Mutating a minibinder against a DUF4183 domain-containing protein

The target is a DUF4183 domain-containing protein from Bacillaceae.

Target sequence: MRKSRFIQNGINYAPLLPPKGCQNIYPYLTPEKTTSILKTSTYQYVAFSDGLKRMFTNGDGSNEYSTSGIFSPDNVSYMNLFINAMLQPPFLYSVREGVLTLTSSDIPPAGTPIILQFVIIHQE

Starting binder: GRYFVEASVDIILAADGGYFIQRLFLDYEPDSPEANLFQEFTRYDKDNNEKYTDYTETKVKLI

The predicted pose of the binder on its target:
Amino acid sequence: MRKSRFIQNGINYAPLLPPKGCQNIYPYLTPEKTTSILKTSTYQYVAFSDGLKRMFTNGDGSNEYSTSGIFSPDNVSYMNLFINAMLQPPFLYSVREGVLTLTSSDIPPAGTPIILQFVIIHQE
Amino acid sequence: GRYFVEASVDIILAADGGYFIQRLFLDYEPDSPEANLFQEFTRYDKDNNEKYTDYTETKVKLI
């Protein structure tokens, strides 16, 4: 399942979203056959900093912007953390099921968007 | 055969009205428990001007 994850102002420019179902031919690879593409799902947990806390739980998530709670890292293929759209290196946070903890020295200012994205790539 | 495919596209909004377009690509062999995940992040400002593109590559497990 694919969804637009977190869109502000840019929604008015719908051409920024690719057409669904389009088979793309990438410049340095040509598909050898029409066999299966691995199913890939992305989910986002979105919260907004209060300027004080470092620990974010499922209950802190914005229902308006989130498509999931916080998955266990053992159940996903990859994670990305964006703070104010800045990708964070893994050493600046930790994740366990239902909990995100920021371990950097700075606390994001109040109102800062915190987006924890989960990428699940399925075997088939 | 080895495959290289675009797996997803997402938009990541920034507080200043700018955004990234994130493209995920997979480089994998059939029946492998792992794939190479390439991420492309293209930054746009609030007026939709393209600013820069960054790439990452990592090996990931399949679920």

Every structure here is a computed model of target and binder, and every binding outcome is a prediction drawn from those models rather than a measurement.

1. Binder Ile63, at the chain's end, rests against target Asn75, Val76 and Ile120 and hydrogen-bonds, backbone to backbone, with target Ile121 and Gln123. What does I63Q do? Prediction: The modelled interface deteriorates, so the starting design remains the reference, the best so far. Gln63 keeps those contacts and adds a hydrogen bond to the target's Val76 backbone, but the binder shifts and its Asp10 loses a hydrogen bond to target Thr42. A polar amide may suit this largely nonpolar patch poorly.

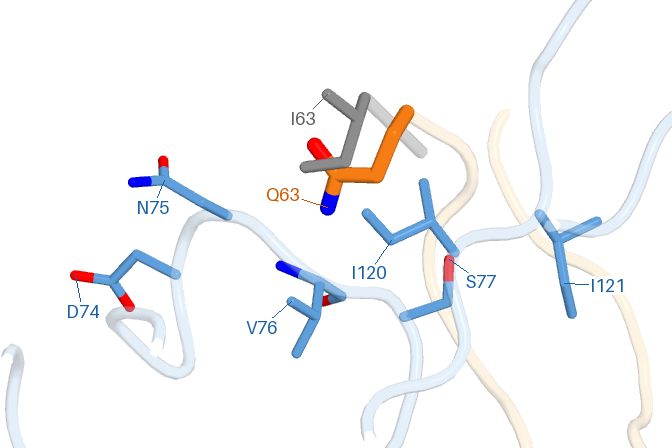
I63Q, with the old side chain in gray, the new one in orange, and target residues including Asn75, Val76 and Ile120 in blue. Here and below, any dashes link polar atoms that lie close in one sampled model; the text counts only contacts that most of the models share.

2. What if the same isoleucine, beside target Asn75, Val76 and Ile120, takes the mutation I63L? Prediction: The design is about level by the score, and the reference stays. Leu63 loses touch with target Ile120 but retains the backbone hydrogen bonds. Hydrophobic character seems to matter more here than exact branching.

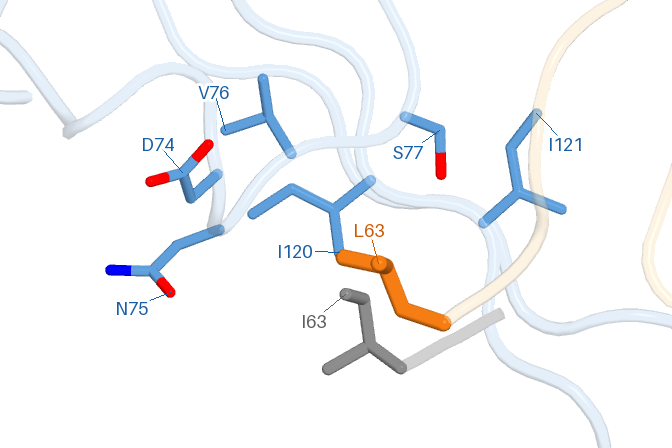
I63L beside target Asn75, Val76, Ile120 and Ile121.

3. In the binder's second strand, Gln22 hydrogen-bonds to target Gln117 and Leu26 lies against target Leu38 and Ile121. Its loop residue Ser32 grazes target Gln123. How does Q22K/L26I/S32D fare? Prediction: It is far less likely to bind, by the model, and is dropped. Ile26 and Asp32 keep their predecessors' contacts, whereas Lys22 only brushes target Asn80 and Gln117, and binder Leu24 leaves target Val119. Trading a hydrogen bond for an unpaired charge may be costly, but no mutation is isolated.

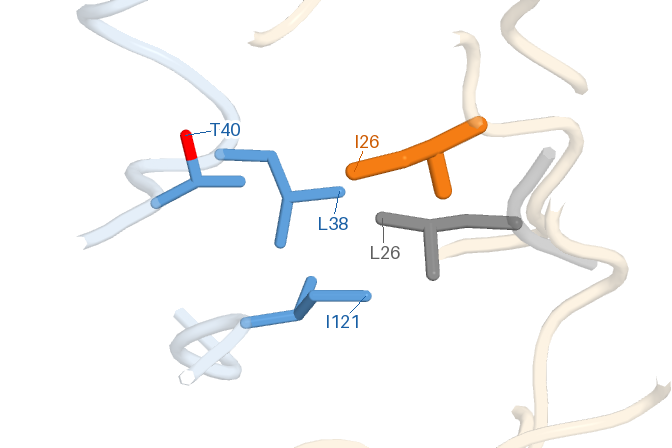
L26I with target Leu38, Thr40 and Ile121.

4. Binder Val9, in the first strand, has no lasting contact with the target. Does V9F matter? Prediction: The variant is inferior by the score and is set aside. Phe9 finds no partner either, but the binder moves, losing contacts with target Thr40, Val119 and Asn75. The bulky ring may act indirectly, through the binder's own packing.

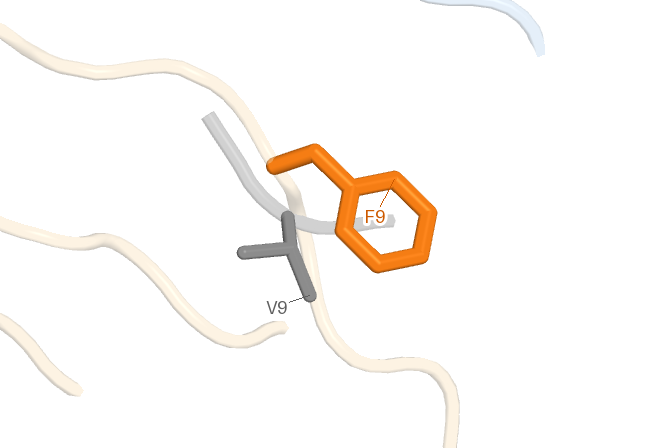
V9F, with the old binder overlaid on the new pose and no target residue near enough to draw.

5. Binder Tyr3, in the first strand, grazes target Thr35. In the binder's tail, Leu62 meets target Leu38, Ile121 and Gln123, and Ile63 meets target Asn75, Val76 and Ile120. What follows from Y3S/L62H/I63L? Prediction: Binding is expected to be much weaker, and the reference holds. Ser3 has no stable partner, His62 keeps leucine's neighbors, and Leu63 again loses target Ile120. Since I63L alone is neutral, suspicion falls on removing the tyrosine or placing polar histidine among aliphatic side chains.

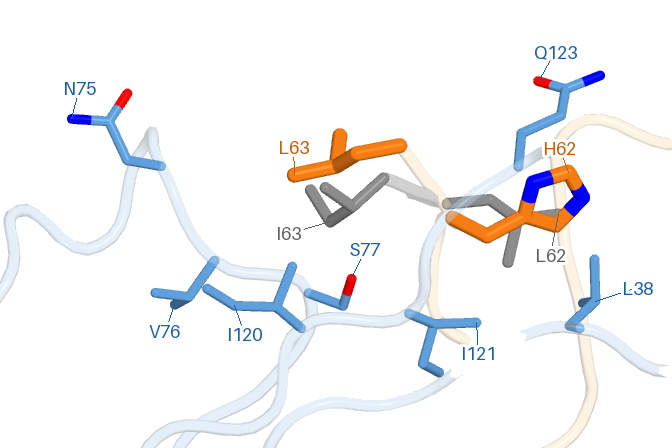
L62H and I63L near target Leu38, Val76, Ile121 and Gln123.

6. Binder Leu37, in the third strand, leans on target Tyr78. What is the effect of L37D? Prediction: The modelled interface deteriorates sharply, and leucine stays. Asp37 still touches Tyr78 and even hydrogen-bonds to it, but the shifted binder loses contacts through its Ala7, Asp10 and Thr58. The new bond probably cannot repay the cost of stripping water from a carboxylate.

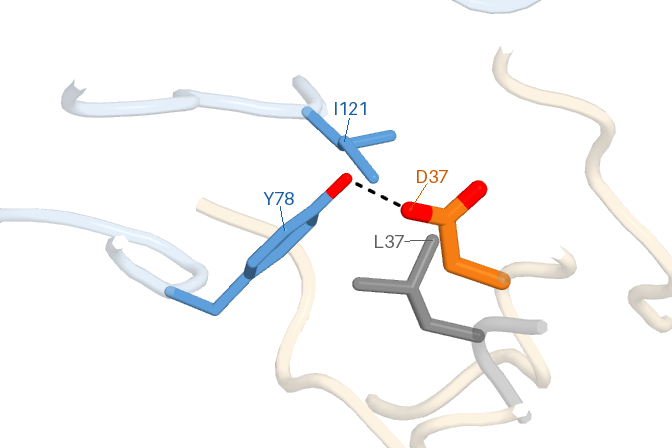
L37D next to target Tyr78 and Ile121.

7. Across the binder's first three strands, Asp10 hydrogen-bonds to target Thr42, Leu24 touches target Val119, and Phe41 meets target Phe82 and Leu87. What comes of D10K/L24K/F41K? Prediction: By the model, binding is far less likely, so the variant is discarded. No reliable arrangement of the complex emerges, leaving its contacts unknown. Reversing a charge while putting lysines at hydrophobic contacts plausibly disrupts this face, though the effects cannot be separated.

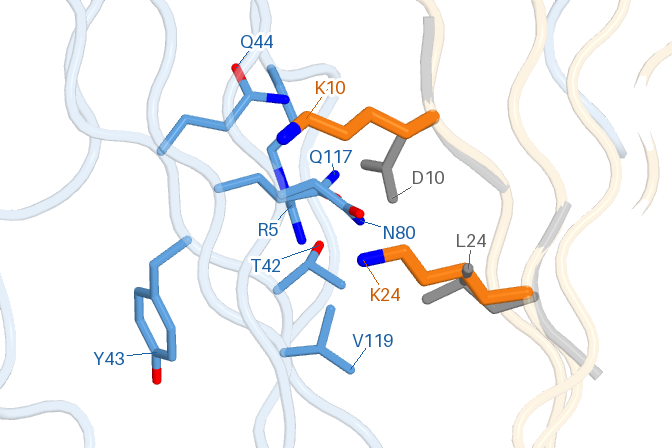
D10K and L24K, overlaid on the reference's pose, near target Thr42, Gln44, Gln117 and Val119.

8. Binder Ala14, ending the first strand, lightly touches target Asn84 and Ala85. How does A14N compare? Prediction: Expected binding is essentially unchanged, and the mutation is not kept. Asn14 merely brushes target Asn84. Changes elsewhere seem to cancel: for example, target Phe82 gains contact with binder Phe20 but loses it with binder Ile12.

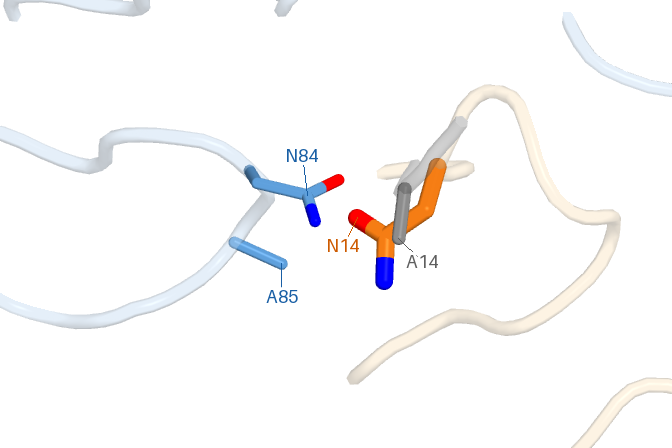
A14N by target Asn84 and Ala85, with the old binder overlaid on the new pose.

9. Binder Leu13, in the first strand, skims target Ala85 and Ile115, while binder Gln22 bonds to target Gln117 and binder Ser32 grazes target Gln123. What does L13Q/Q22R/S32Y bring? Prediction: It is far inferior by the score and goes no further. The model cannot place the binder with confidence, so contacts offer no explanation. A positive charge at binder position 22 is again a suspect, though unproven.

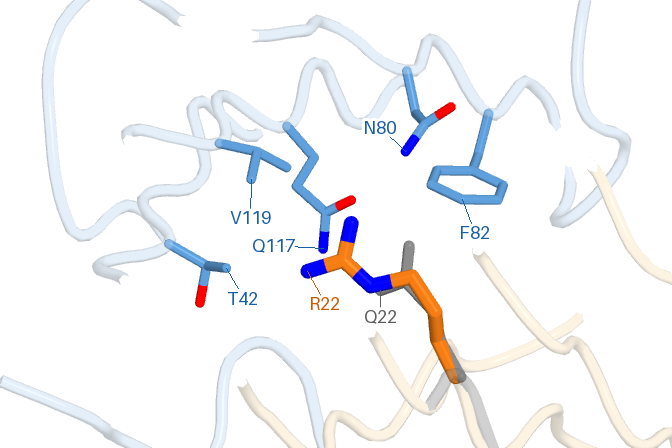
Q22R, overlaid on the reference's pose, among target Asn80, Phe82, Gln117 and Val119.

10. Binder Arg2, in the opening loop, has no regular partner, binder Ile12 in the first strand touches target Phe82, and binder Gln22 bonds to target Gln117. Where does R2Q/I12H/Q22Y land? Prediction: It is about as likely to bind, by the model, and the reference stands. Gln2 touches target Thr35 and bonds to the target's Ser36 backbone, His12 disengages, and Tyr22 lies against target Gln117 and Val119. The gains may offset the losses.

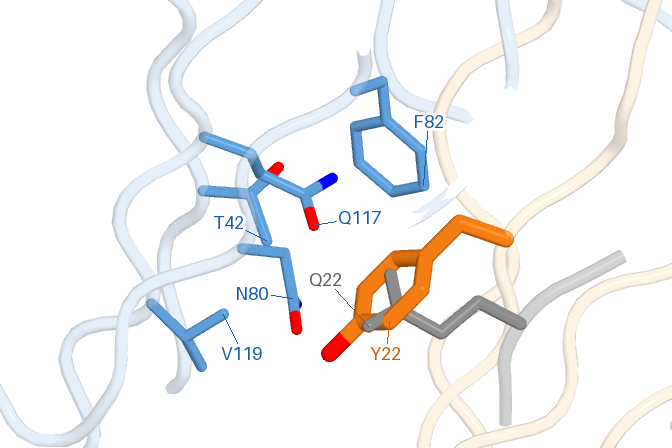
Q22Y with target Asn80, Phe82, Gln117 and Val119.

11. Binder Leu26 reaches both Leu38 and Ile121 of the target. What happens with L26V? Prediction: The modelled interface is comparable, and leucine is retained. The shorter Val26 reaches only Ile121, and binder Asp10 loses its bond to target Thr42. Apparently neither lost contact is essential.

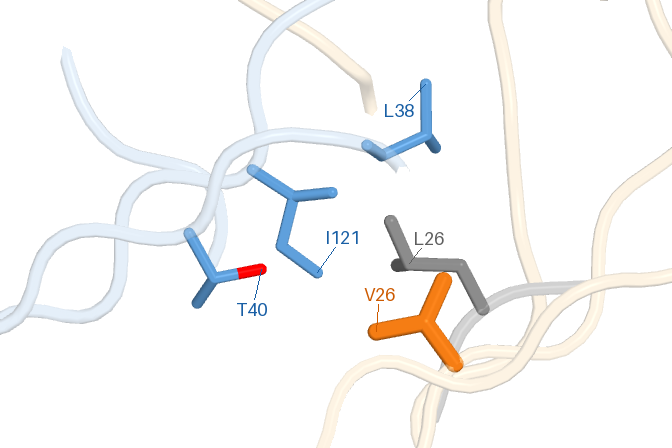
L26V facing target Leu38, Thr40 and Ile121.

12. Binder Leu13 skims target Ala85 and Ile115, binder Gln22 bonds to target Gln117, and binder Leu26 meets target Leu38 and Ile121. What about L13P/Q22L/L26V? Prediction: The variant is predicted to bind more weakly and is dropped. Pro13 settles against target Ile115, Leu22 loses the hydrogen bond, and Val26 keeps only target Ile121. With L26V neutral alone, the likelier causes are the missing amide or proline's poor fit in a strand.

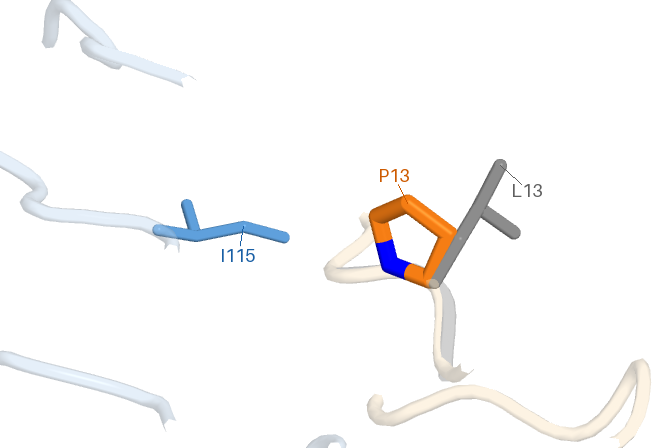
L13P beside target Ile115, with the old binder overlaid on the new pose.

13. Binder Thr58, in the fourth strand, sits against target Tyr78. How does T58V fare? Prediction: It is superior by the score and becomes the reference. Val58 touches the same tyrosine in a shifted pose. Replacing a hydroxyl with a methyl preserves the branched shape and probably gives the aromatic ring a more suitable nonpolar neighbor.

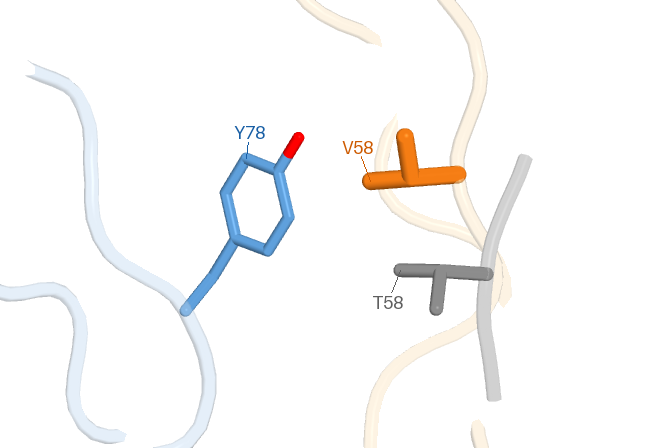
T58V against target Tyr78.

14. Binder Leu37 also borders target Tyr78. With T58V in place, what does L37F do? Prediction: Much weaker binding is predicted, and the reference is unchanged. Phe37 touches target Val119 and Ile121 as well as Tyr78, so lost contacts do not explain the result. The rigid ring may crowd a space that fits leucine.

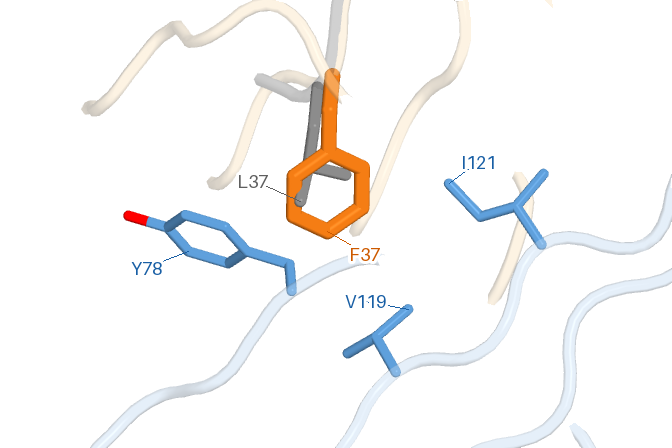
L37F among target Tyr78, Val119 and Ile121.

15. Binder Leu62 nestles against target Leu38, Ile121 and Gln123. What is the result of L62Y? Prediction: The design is less likely to bind, by the model, and is not adopted. Tyr62 keeps those neighbors, but the binder moves and its Lys61 loses a hydrogen bond to the target's Asp74 backbone, as in the His62 variant. A polar ring may seat the tail less well than leucine.

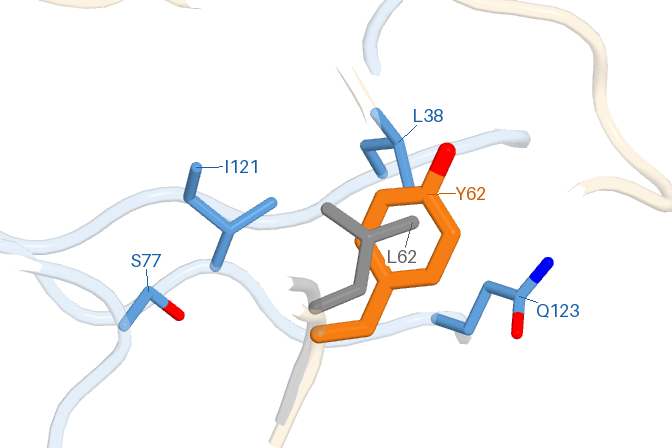
L62Y near target Leu38, Ser77, Ile121 and Gln123.

16. Binder Val5, in the first strand, just reaches target Ile37, while binder Glu57 and Lys59, in the fourth, make no sustained target contact. How does V5Q/E57D/K59T compare? Prediction: The modelled interface improves, and these mutations join T58V in the reference. Gln5 lies against target Ile37 and Leu38 and hydrogen-bonds to the latter's backbone, while Asp57 and Thr59 remain unengaged. Gln5 offers a plausible explanation, but it is not tested alone.

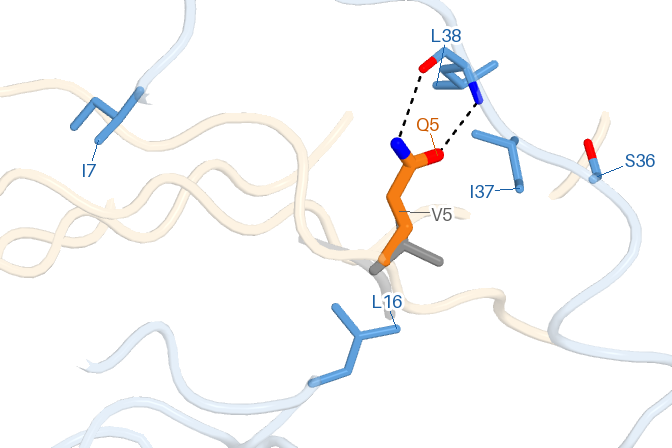
V5Q alongside target Ser36, Ile37 and Leu38.

17. Binder Phe20, in the second strand, covers target Ala85. What follows from F20W? Prediction: The variant is predicted to bind more tightly and takes over as the reference. Trp20 keeps the contact and hydrogen-bonds to that alanine's backbone. As the pose shifts, the backbone of binder Ile11 bonds to target Gln44, binder Leu13 meets target Tyr65, and binder Phe41 leaves target Leu87. The indole NH, a donor that phenylalanine lacks, probably helps anchor the ring.

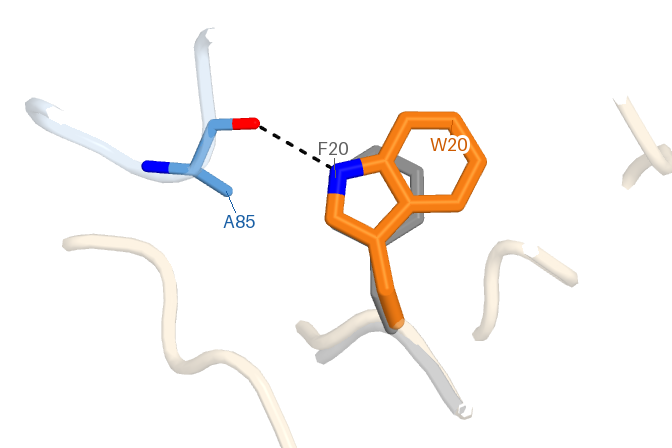
F20W at target Ala85, with the old binder overlaid on the new pose.

18. Binder Glu50 sits in a loop with no persistent target contact. Does E50H make a difference? Prediction: It is inferior by the score, so glutamate stays. His50 has no partner either, but the binder shifts, undoing its Ile11 bond to target Gln44 and its Leu13 contact with target Tyr65 while gaining contacts elsewhere. The cause is unclear, though altered charge or loop shape may contribute.

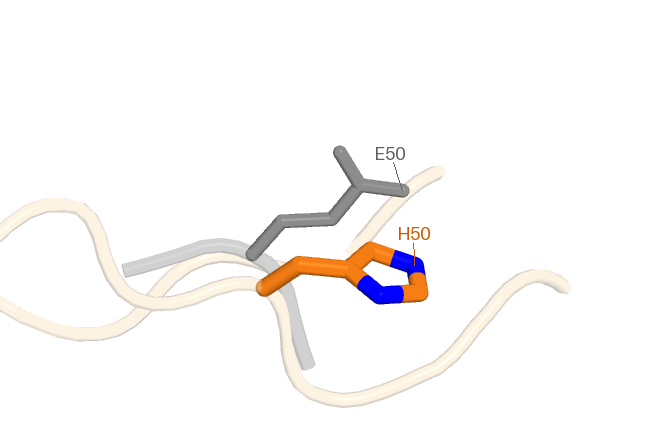
E50H, with the old binder overlaid on the new pose and no target residue close enough to show.

The best design overall carries V5Q/F20W/E57D/T58V/K59T. It is far superior to the start by the score, and its interface is modelled with confidence.

Final binder: GRYFQEASVDIILAADGGYWIQRLFLDYEPDSPEANLFQEFTRYDKDNNEKYTDYTDVTVKLI

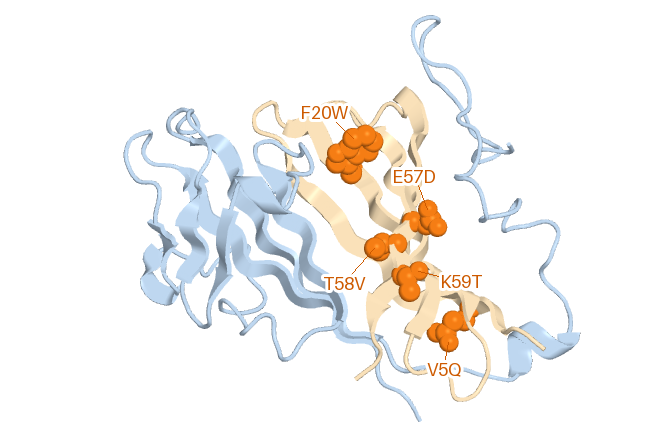
The final complex, with the target in pale blue, the binder in pale orange and side chains that differ from the start as orange spheres.

For this target, the predictions favor a hydrophobic sheet face with closely fitted side chains. Target Tyr78 is best served by aliphatic neighbors, here binder Leu37, Val58 and Val60. Binder Leu24, Leu26 and Leu62 cover the target's Val119, Leu38 and Ile121, while binder Ile12 and Phe41 meet target Phe82. Binder position 26 tolerates valine, and position 63 accepts isoleucine or leucine, with its backbone bonded to target Ile121.

Around that face, the predictions favor polar groups with a hydrogen-bond partner. The clearest case is binder Trp20 at the target's Ala85 backbone. Binder Gln5 at the target's Leu38 backbone and binder Gln22 at target Gln117 fit the pattern, though both positions are tested only in combinations.

The predictions disfavor aspartate or phenylalanine at binder position 37, tyrosine at 62, glutamine at 63 and, even without direct contact, phenylalanine at 9 or histidine at 50. They also go against the combinations that put a positive charge at 22 or lysines across the sheet. An added contact appears to help only when the side chain's size and polarity also suit the site.